# Mutations in a minibinder against the copper chaperone PCu(A)C

The target was the copper chaperone PCu(A)C from Henriciella.

Target sequence: MRLAALFLAPALLAACQPASTASDGEPVLSYTDAFIMAPIAGRDITMGGIEITVEGGDVRLTGVSSDVATTVETHSMAMVDDRMQMRPVDGWDLKAGDTLKLDRGGDHLMFFGVDEALAAGDTANITFYFDVAGREEPLTLEAEAEVRAQGE

Starting binder sequence: QLIKLFDSLSKDGKVKYPAEFPSMEDMDELMDLIQVFMDEAKAAEEAGKLEDFSATLNLDENGLLTVTFNDGTVKYFRKNKDGIYEEIKQ

Predicted starting complex, target first:
């Protein structure tokens, strides 16, 4: 399977445990580097990012919300024929051991209807919703995001 | 908002994107262009014309922003002294 090749190089010495047992466990989500860029004058949109790591089981990110925006969308950025094209996407599949990085210049979060009072140095909450096989309710990750000044 | 526009276009042409932006490294400038698109989409929604709404944005080397809509309408913008794009007449 293509997915197993992504993580085999650094784990060569952990040979006593089967590598595939982690994919059947209950997923555990963690994050670092959650941020939202402060909106500037004339805008009620902004972008943000996060780094999410999944362990123990597979998940699918299916939705995002925040207390500082009307709507949050997951977007992909791709270079097509020397042009940057931004598209909303439904989300991403993450297998156990995967890291999803949303950041400037790549896949990212778009925030719409942003409170114009949001300023650099504030904090805000972003809630991520994940589907997990065999679970009726989504698994949630609540992230405290730093509001950063534009140009950072 | 962008998902809604993309779904409308996908009923008629599955390879079209709701918005196309020029290649650029400056994310603040890209965000300015996205805001122009969203302001125009909001205006189209208020006019009841959002269903077929899409646009291509092109920024030339002299700072002229050209927005071409799928209905053939073209609008021109330049940044004012506060850095906000304003529509201009050509």

All structures and outcomes below were predicted rather than measured, and real binding may differ.

## D to E at position 39

Mutating D to E at position 39 greatly increased predicted affinity. Binder D39, in the first helix, had no stable target contact, whereas E39 packed against target I45, probably helped by the reach of its extra methylene. The binder also shifted, gaining contacts with target M86, V89 and G105 and losing others, so the benefit may not have been purely local. This variant became the parent sequence.

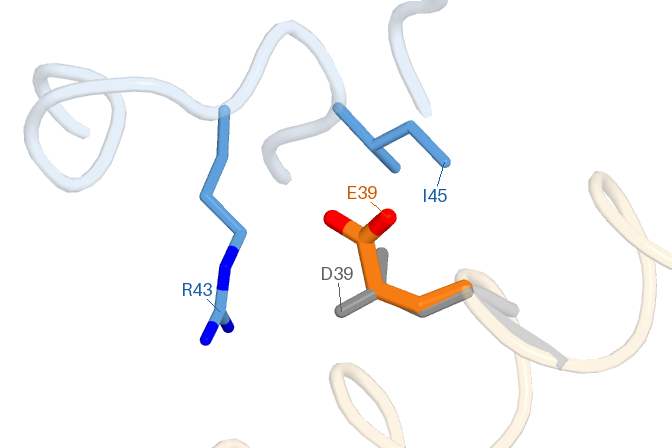
D to E at position 39 near target R43 and I45, with the old binder overlaid on the new pose (old side chain gray, new orange, target residues blue). Throughout, dashed lines are the polar contacts of just the one model drawn; some don't hold up in repeat predictions, and the text doesn't count them.

## P to Y at position 18

Predicted affinity increased with P to Y at position 18. In the binder's first strand, proline had rested on target M86 and R87. Tyrosine kept the R87 contact and both packed against and hydrogen-bonded to target Q85. The pose moved, and binder Y17 formed hydrogen bonds to target E73 and H75. Removing proline's backbone constraint may have let this segment settle against the target. The mutation was carried forward.

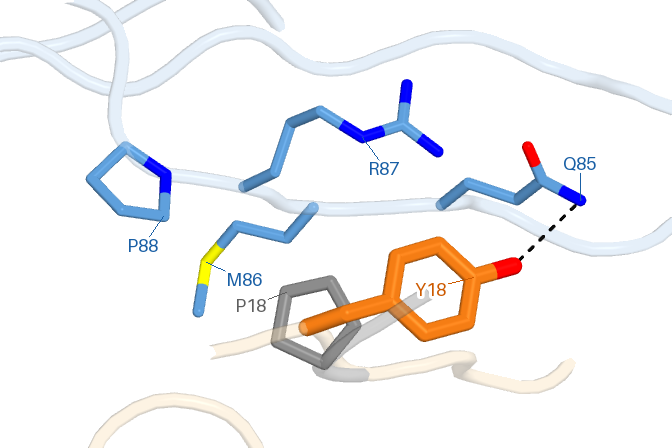
P to Y at position 18, with target Q85, M86, R87 and P88.

## V to P at position 15 and E to D at position 20

Together, V to P at position 15 and E to D at position 20 increased predicted affinity. Binder P15, in a loop, lay against target R87 as valine had. On the strand, the shorter D20 gave up target Q85 but retained the salt bridge to target R83, adding packing and a backbone hydrogen bond there. Either a stiffer loop or closer engagement of that arginine could have contributed. Both mutations entered the parent sequence.

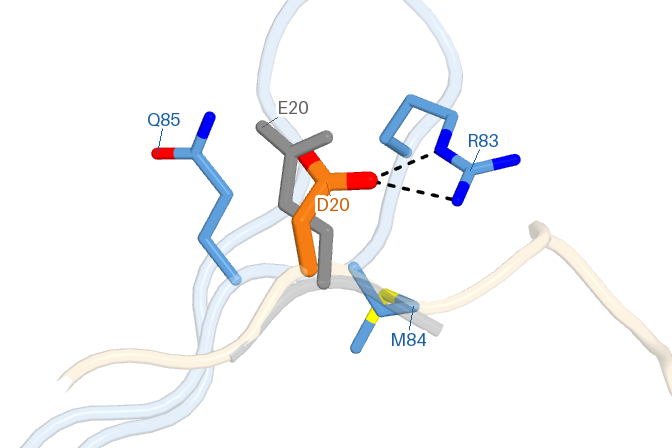
E to D at position 20, with target R83, M84 and Q85.

## A to V at position 19

A large decrease in predicted affinity followed A to V at position 19. Binder A19 formed a backbone-to-backbone hydrogen bond with target M86. Valine preserved it and added packing on that methionine, but binder S8 lost its packing on target P88 and V89. A branched side chain may have been too bulky where the strands met. Alanine was retained.

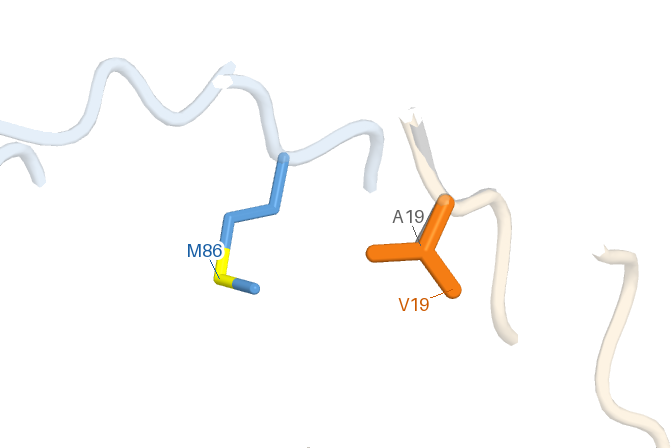
A to V at position 19, beside target M86.

## A to W at position 19

With A to W at position 19, predicted affinity decreased sharply. Tryptophan maintained the backbone bond and touched target H75 and M86, but the binder shifted and its I3, F6 and S8 lost contacts. As with valine, added local packing came with losses elsewhere, suggesting little spare room. The variant was discarded.

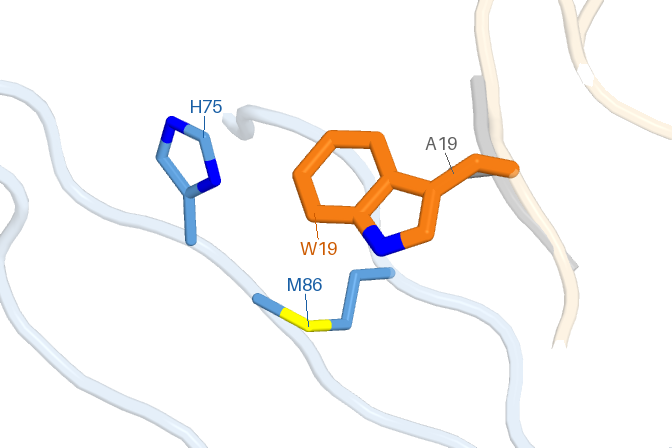
A to W at position 19, with target H75 and M86.

## P to Y at position 15

The variant with P to Y at position 15 showed decreased predicted affinity. Tyrosine extended the loop's contact from target R87 to P88, while binder Y17 and Y18 lost packing on target E73 and Q85, respectively. Proline may have held the approach to the strand in a more suitable shape, and it was kept.

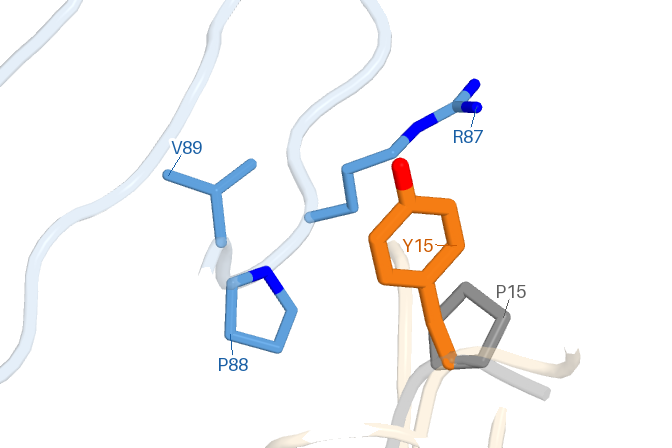
P to Y at position 15, with target R87, P88 and V89.

## F to I at position 6

Predicted affinity was essentially unchanged by F to I at position 6. Binder F6, in the N-terminal loop, had leaned on target E73. Isoleucine instead lay against target R60 and D90 through D93, pairing its backbone with D90 and G91. Binder I3 changed partners and S8 lost packing, so gains and losses may have balanced. The parent sequence stood.

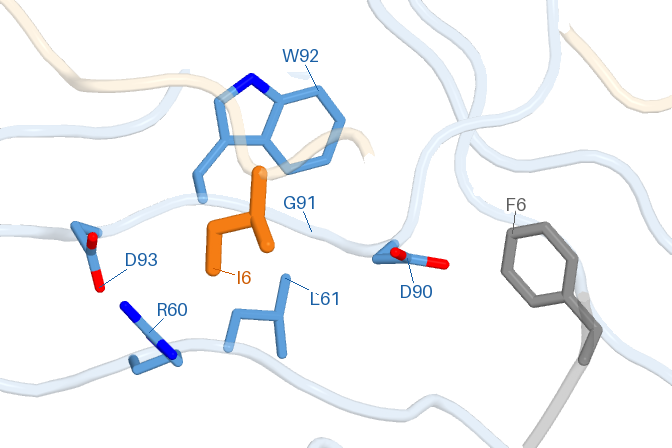
F to I at position 6 near target R60, L61 and D90 through D93, with the old binder overlaid on the new pose.

## M to E at position 38

Changing M to E at position 38 decreased predicted affinity. From the first helix, binder M38 reached a largely hydrophobic patch formed by target I45, H75, M86, M110 and F112. Glutamate touched only M110. Lost packing and the cost of placing a carboxylate in nonpolar surroundings were the likely causes, and methionine was retained.

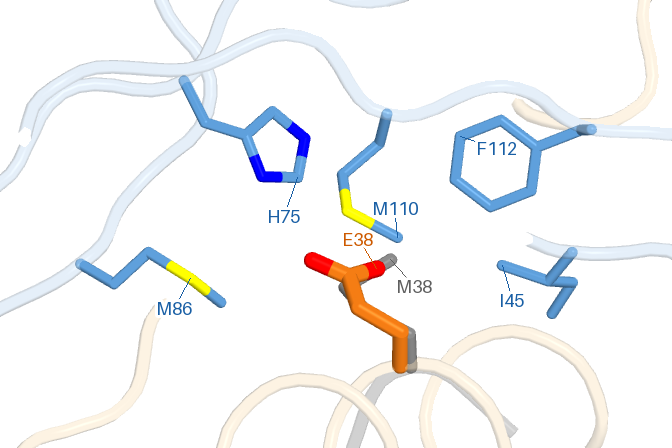
M to E at position 38, with target I45, H75, M86, M110 and F112.

## S to Y at position 8

Predicted affinity decreased with S to Y at position 8. The loop serine had fitted against target P88, V89 and D90 and hydrogen-bonded to D90. Tyrosine contacted target E73 and P88 without that bond, presumably because its ring placed the hydroxyl too far out. The mutation was not adopted.

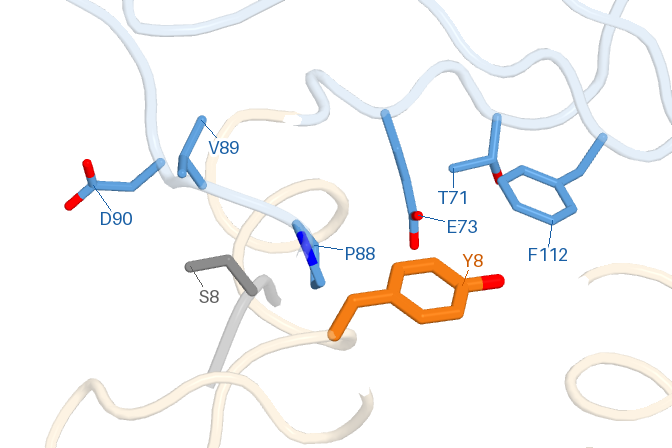
S to Y at position 8, with target residues including E73, P88, V89 and D90.

## K to N at position 16 and L to Y at position 57

Combining K to N at position 16 with L to Y at position 57 greatly decreased predicted affinity. Binder loop residue 16 traded a salt bridge with target E73 for a hydrogen bond to target R87. In the second strand, binder Y57 kept leucine's backbone bond to target R83. The pose shifted and the N-terminal loop lost contacts. The missing charge pair was a plausible cause, but neither mutation was tested alone. Both were dropped.

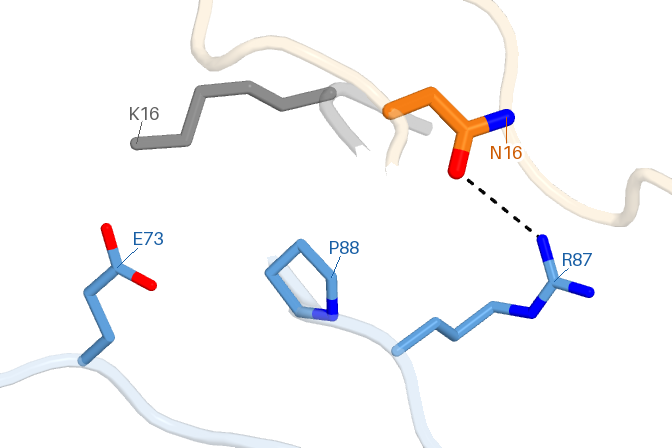
K to N at position 16, with target E73, R87 and P88.

## Y to L at position 17 and D to E at position 20

The pairing of Y to L at position 17 and D to E at position 20 decreased predicted affinity. Binder Y17 had hydrogen-bonded to target E73 and H75 and packed against both and P88. Leucine, which has no hydroxyl, lay on target Q85 and R87 instead. Binder E20 recovered its earlier contacts with target Q85 and kept only the salt bridge at target R83. Either change could have been responsible, and neither was kept.

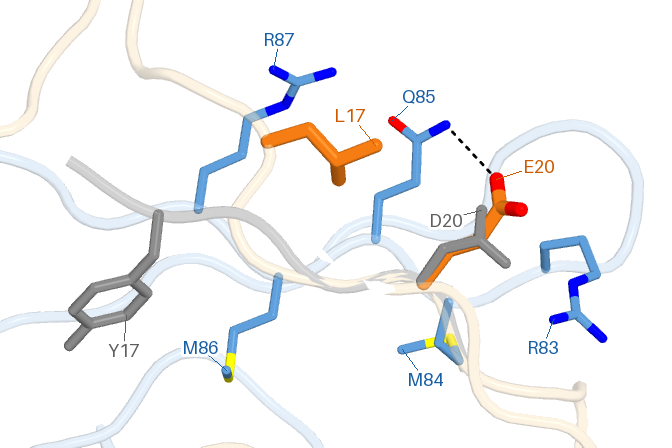
Y to L at position 17 and D to E at position 20 near target R83 through R87, with the old binder overlaid on the new pose.

## A to L at position 19 and P to W at position 22

Predicted affinity decreased steeply with A to L at position 19 and P to W at position 22. In the parent sequence, A19 paired with target M86 and P22 only grazed target R83 and M84. The variant could not be placed reliably on the target, leaving no new contacts to interpret. The result fitted crowding at binder position 19, although the tryptophan may also have mattered. The variant was set aside.

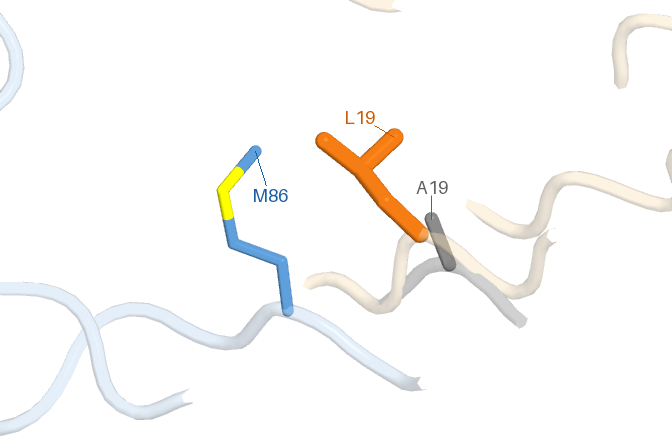
A to L at position 19, beside target M86.

## F to T at position 6 and P to E at position 22

A variant carrying F to T at position 6 and P to E at position 22 had decreased predicted affinity. Threonine lost phenylalanine's contact with target E73 and, unlike isoleucine, found no lasting replacement. Binder E22 remained at the fringe of target R83 and M84. Lost loop packing or the removal of proline's rigidity might have accounted for the decrease. Neither mutation was carried forward.

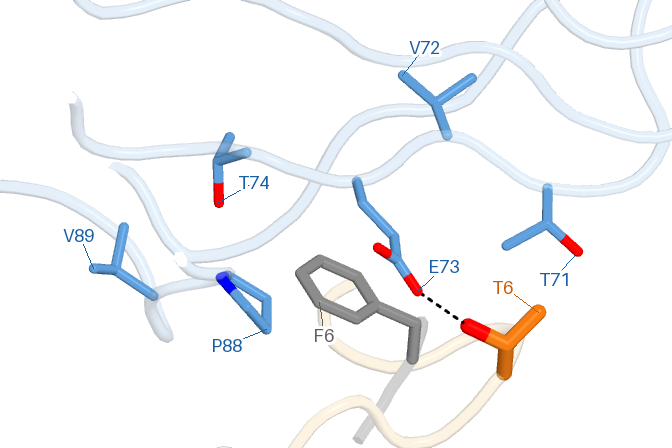
F to T at position 6, with target T71 through T74, P88 and V89.

## L to Y at position 2

Mutating L to Y at position 2 left predicted affinity about the same. Binder L2 had no persistent target contact in the parent sequence, whereas tyrosine reached target T62, Y129 and P138. This peripheral packing may have been offset by the loss of packing between binder S8 and target V89 and between binder Y17 and target E73. Leucine stayed.

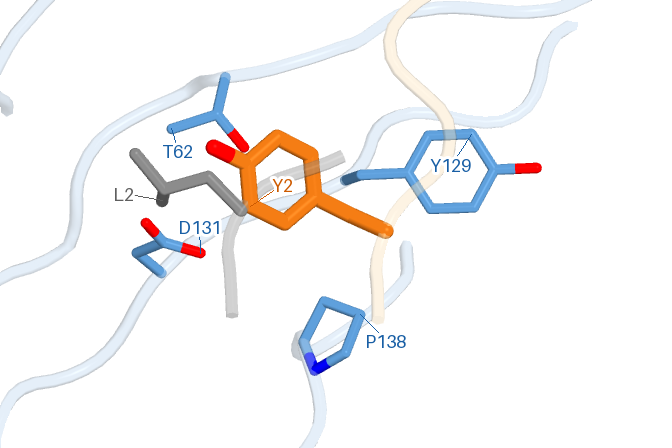
L to Y at position 2 near target T62, Y129, D131 and P138, with the old binder overlaid on the new pose.

## K to E at position 89

No appreciable change in predicted affinity accompanied K to E at position 89. Neither residue made a stable target contact from the binder's C-terminal loop, which probably explained why charge reversal was tolerated. Binder Y17 and Y18 lost some packing, suggesting that such losses alone need not be costly. The parent sequence was retained.

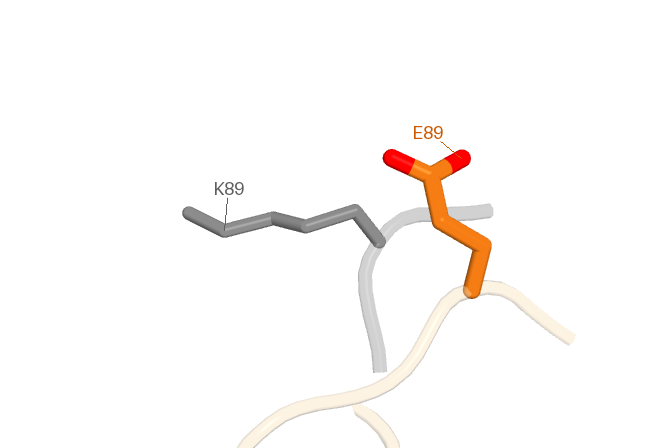
K to E at position 89, with no target residue near enough to be shown.

## L to H at position 2 and M to F at position 38

Introducing L to H at position 2 and M to F at position 38 decreased predicted affinity. Histidine, like leucine, had no stable target partner, and binder F38 touched the same target residues as methionine: I45, H75, M86, M110 and F112. Contacts elsewhere were both gained and lost, offering no clear explanation. A rigid ring may have fitted less well than flexible methionine, but its effect was not isolated. The variant was not adopted.

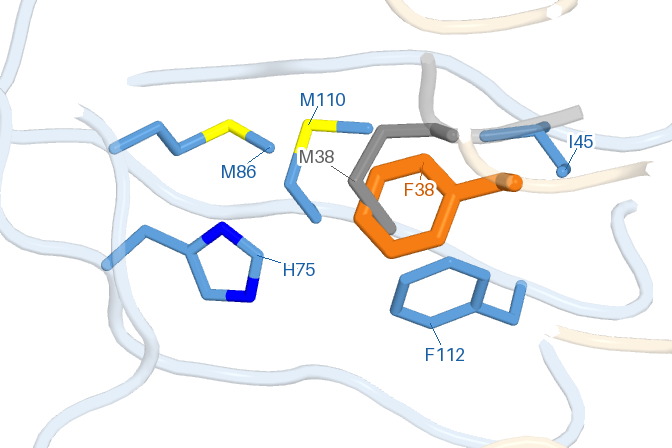
M to F at position 38, with target I45, H75, M86, M110 and F112.

## The resulting design and the target's preferences

The best design combined D to E at position 39, P to Y at position 18, V to P at position 15 and E to D at position 20. Its predicted affinity was greatly increased over the starting binder, and its interface was modelled with confidence.

Final binder sequence: QLIKLFDSLSKDGKPKYYADFPSMEDMDELMDLIQVFMEEAKAAEEAGKLEDFSATLNLDENGLLTVTFNDGTVKYFRKNKDGIYEEIKQ

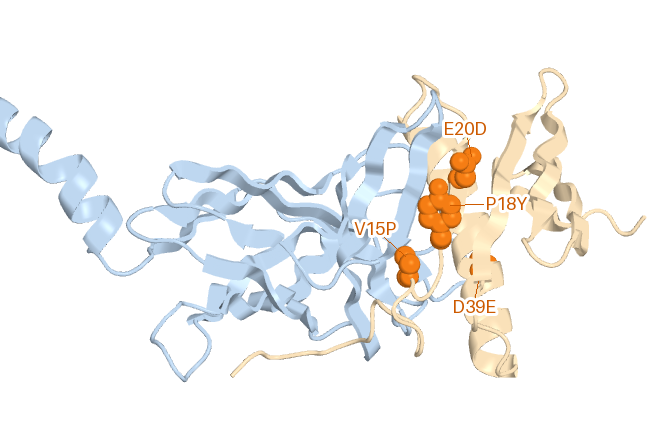
The final complex, with the target pale blue, the binder pale orange and side chains differing from the start as orange spheres.

The predictions favored a binder strand running along target R83 to M86, with binder A19 and F21 making backbone hydrogen bonds to target M86 and M84. Alanine suited binder position 19, where every variant with a larger residue fared much worse. Tyrosine at 18 bonded to target Q85, and an acidic residue at 20 paired with target R83. In the preceding binder loop, the favored set was a small hydrogen-bonding serine at 8 for target D90, proline at 15, a positive charge at 16 for target E73, and tyrosine at 17 for target E73 and H75. The preferences at 16, 17 and 20 rested on paired mutations only.

On the binder helix, the predictions favored flexible, nonpolar methionine at 38 for the patch around target I45, M86, M110 and F112. Glutamate was preferred to aspartate at 39, where it reached target I45 and, in the final model, formed a salt bridge with target R43. The changes to avoid, by prediction, were bulk at binder position 19, tyrosine at 8 or 15, and a negative charge at 38, while extra contacts from positions 2 and 6 brought no net gain.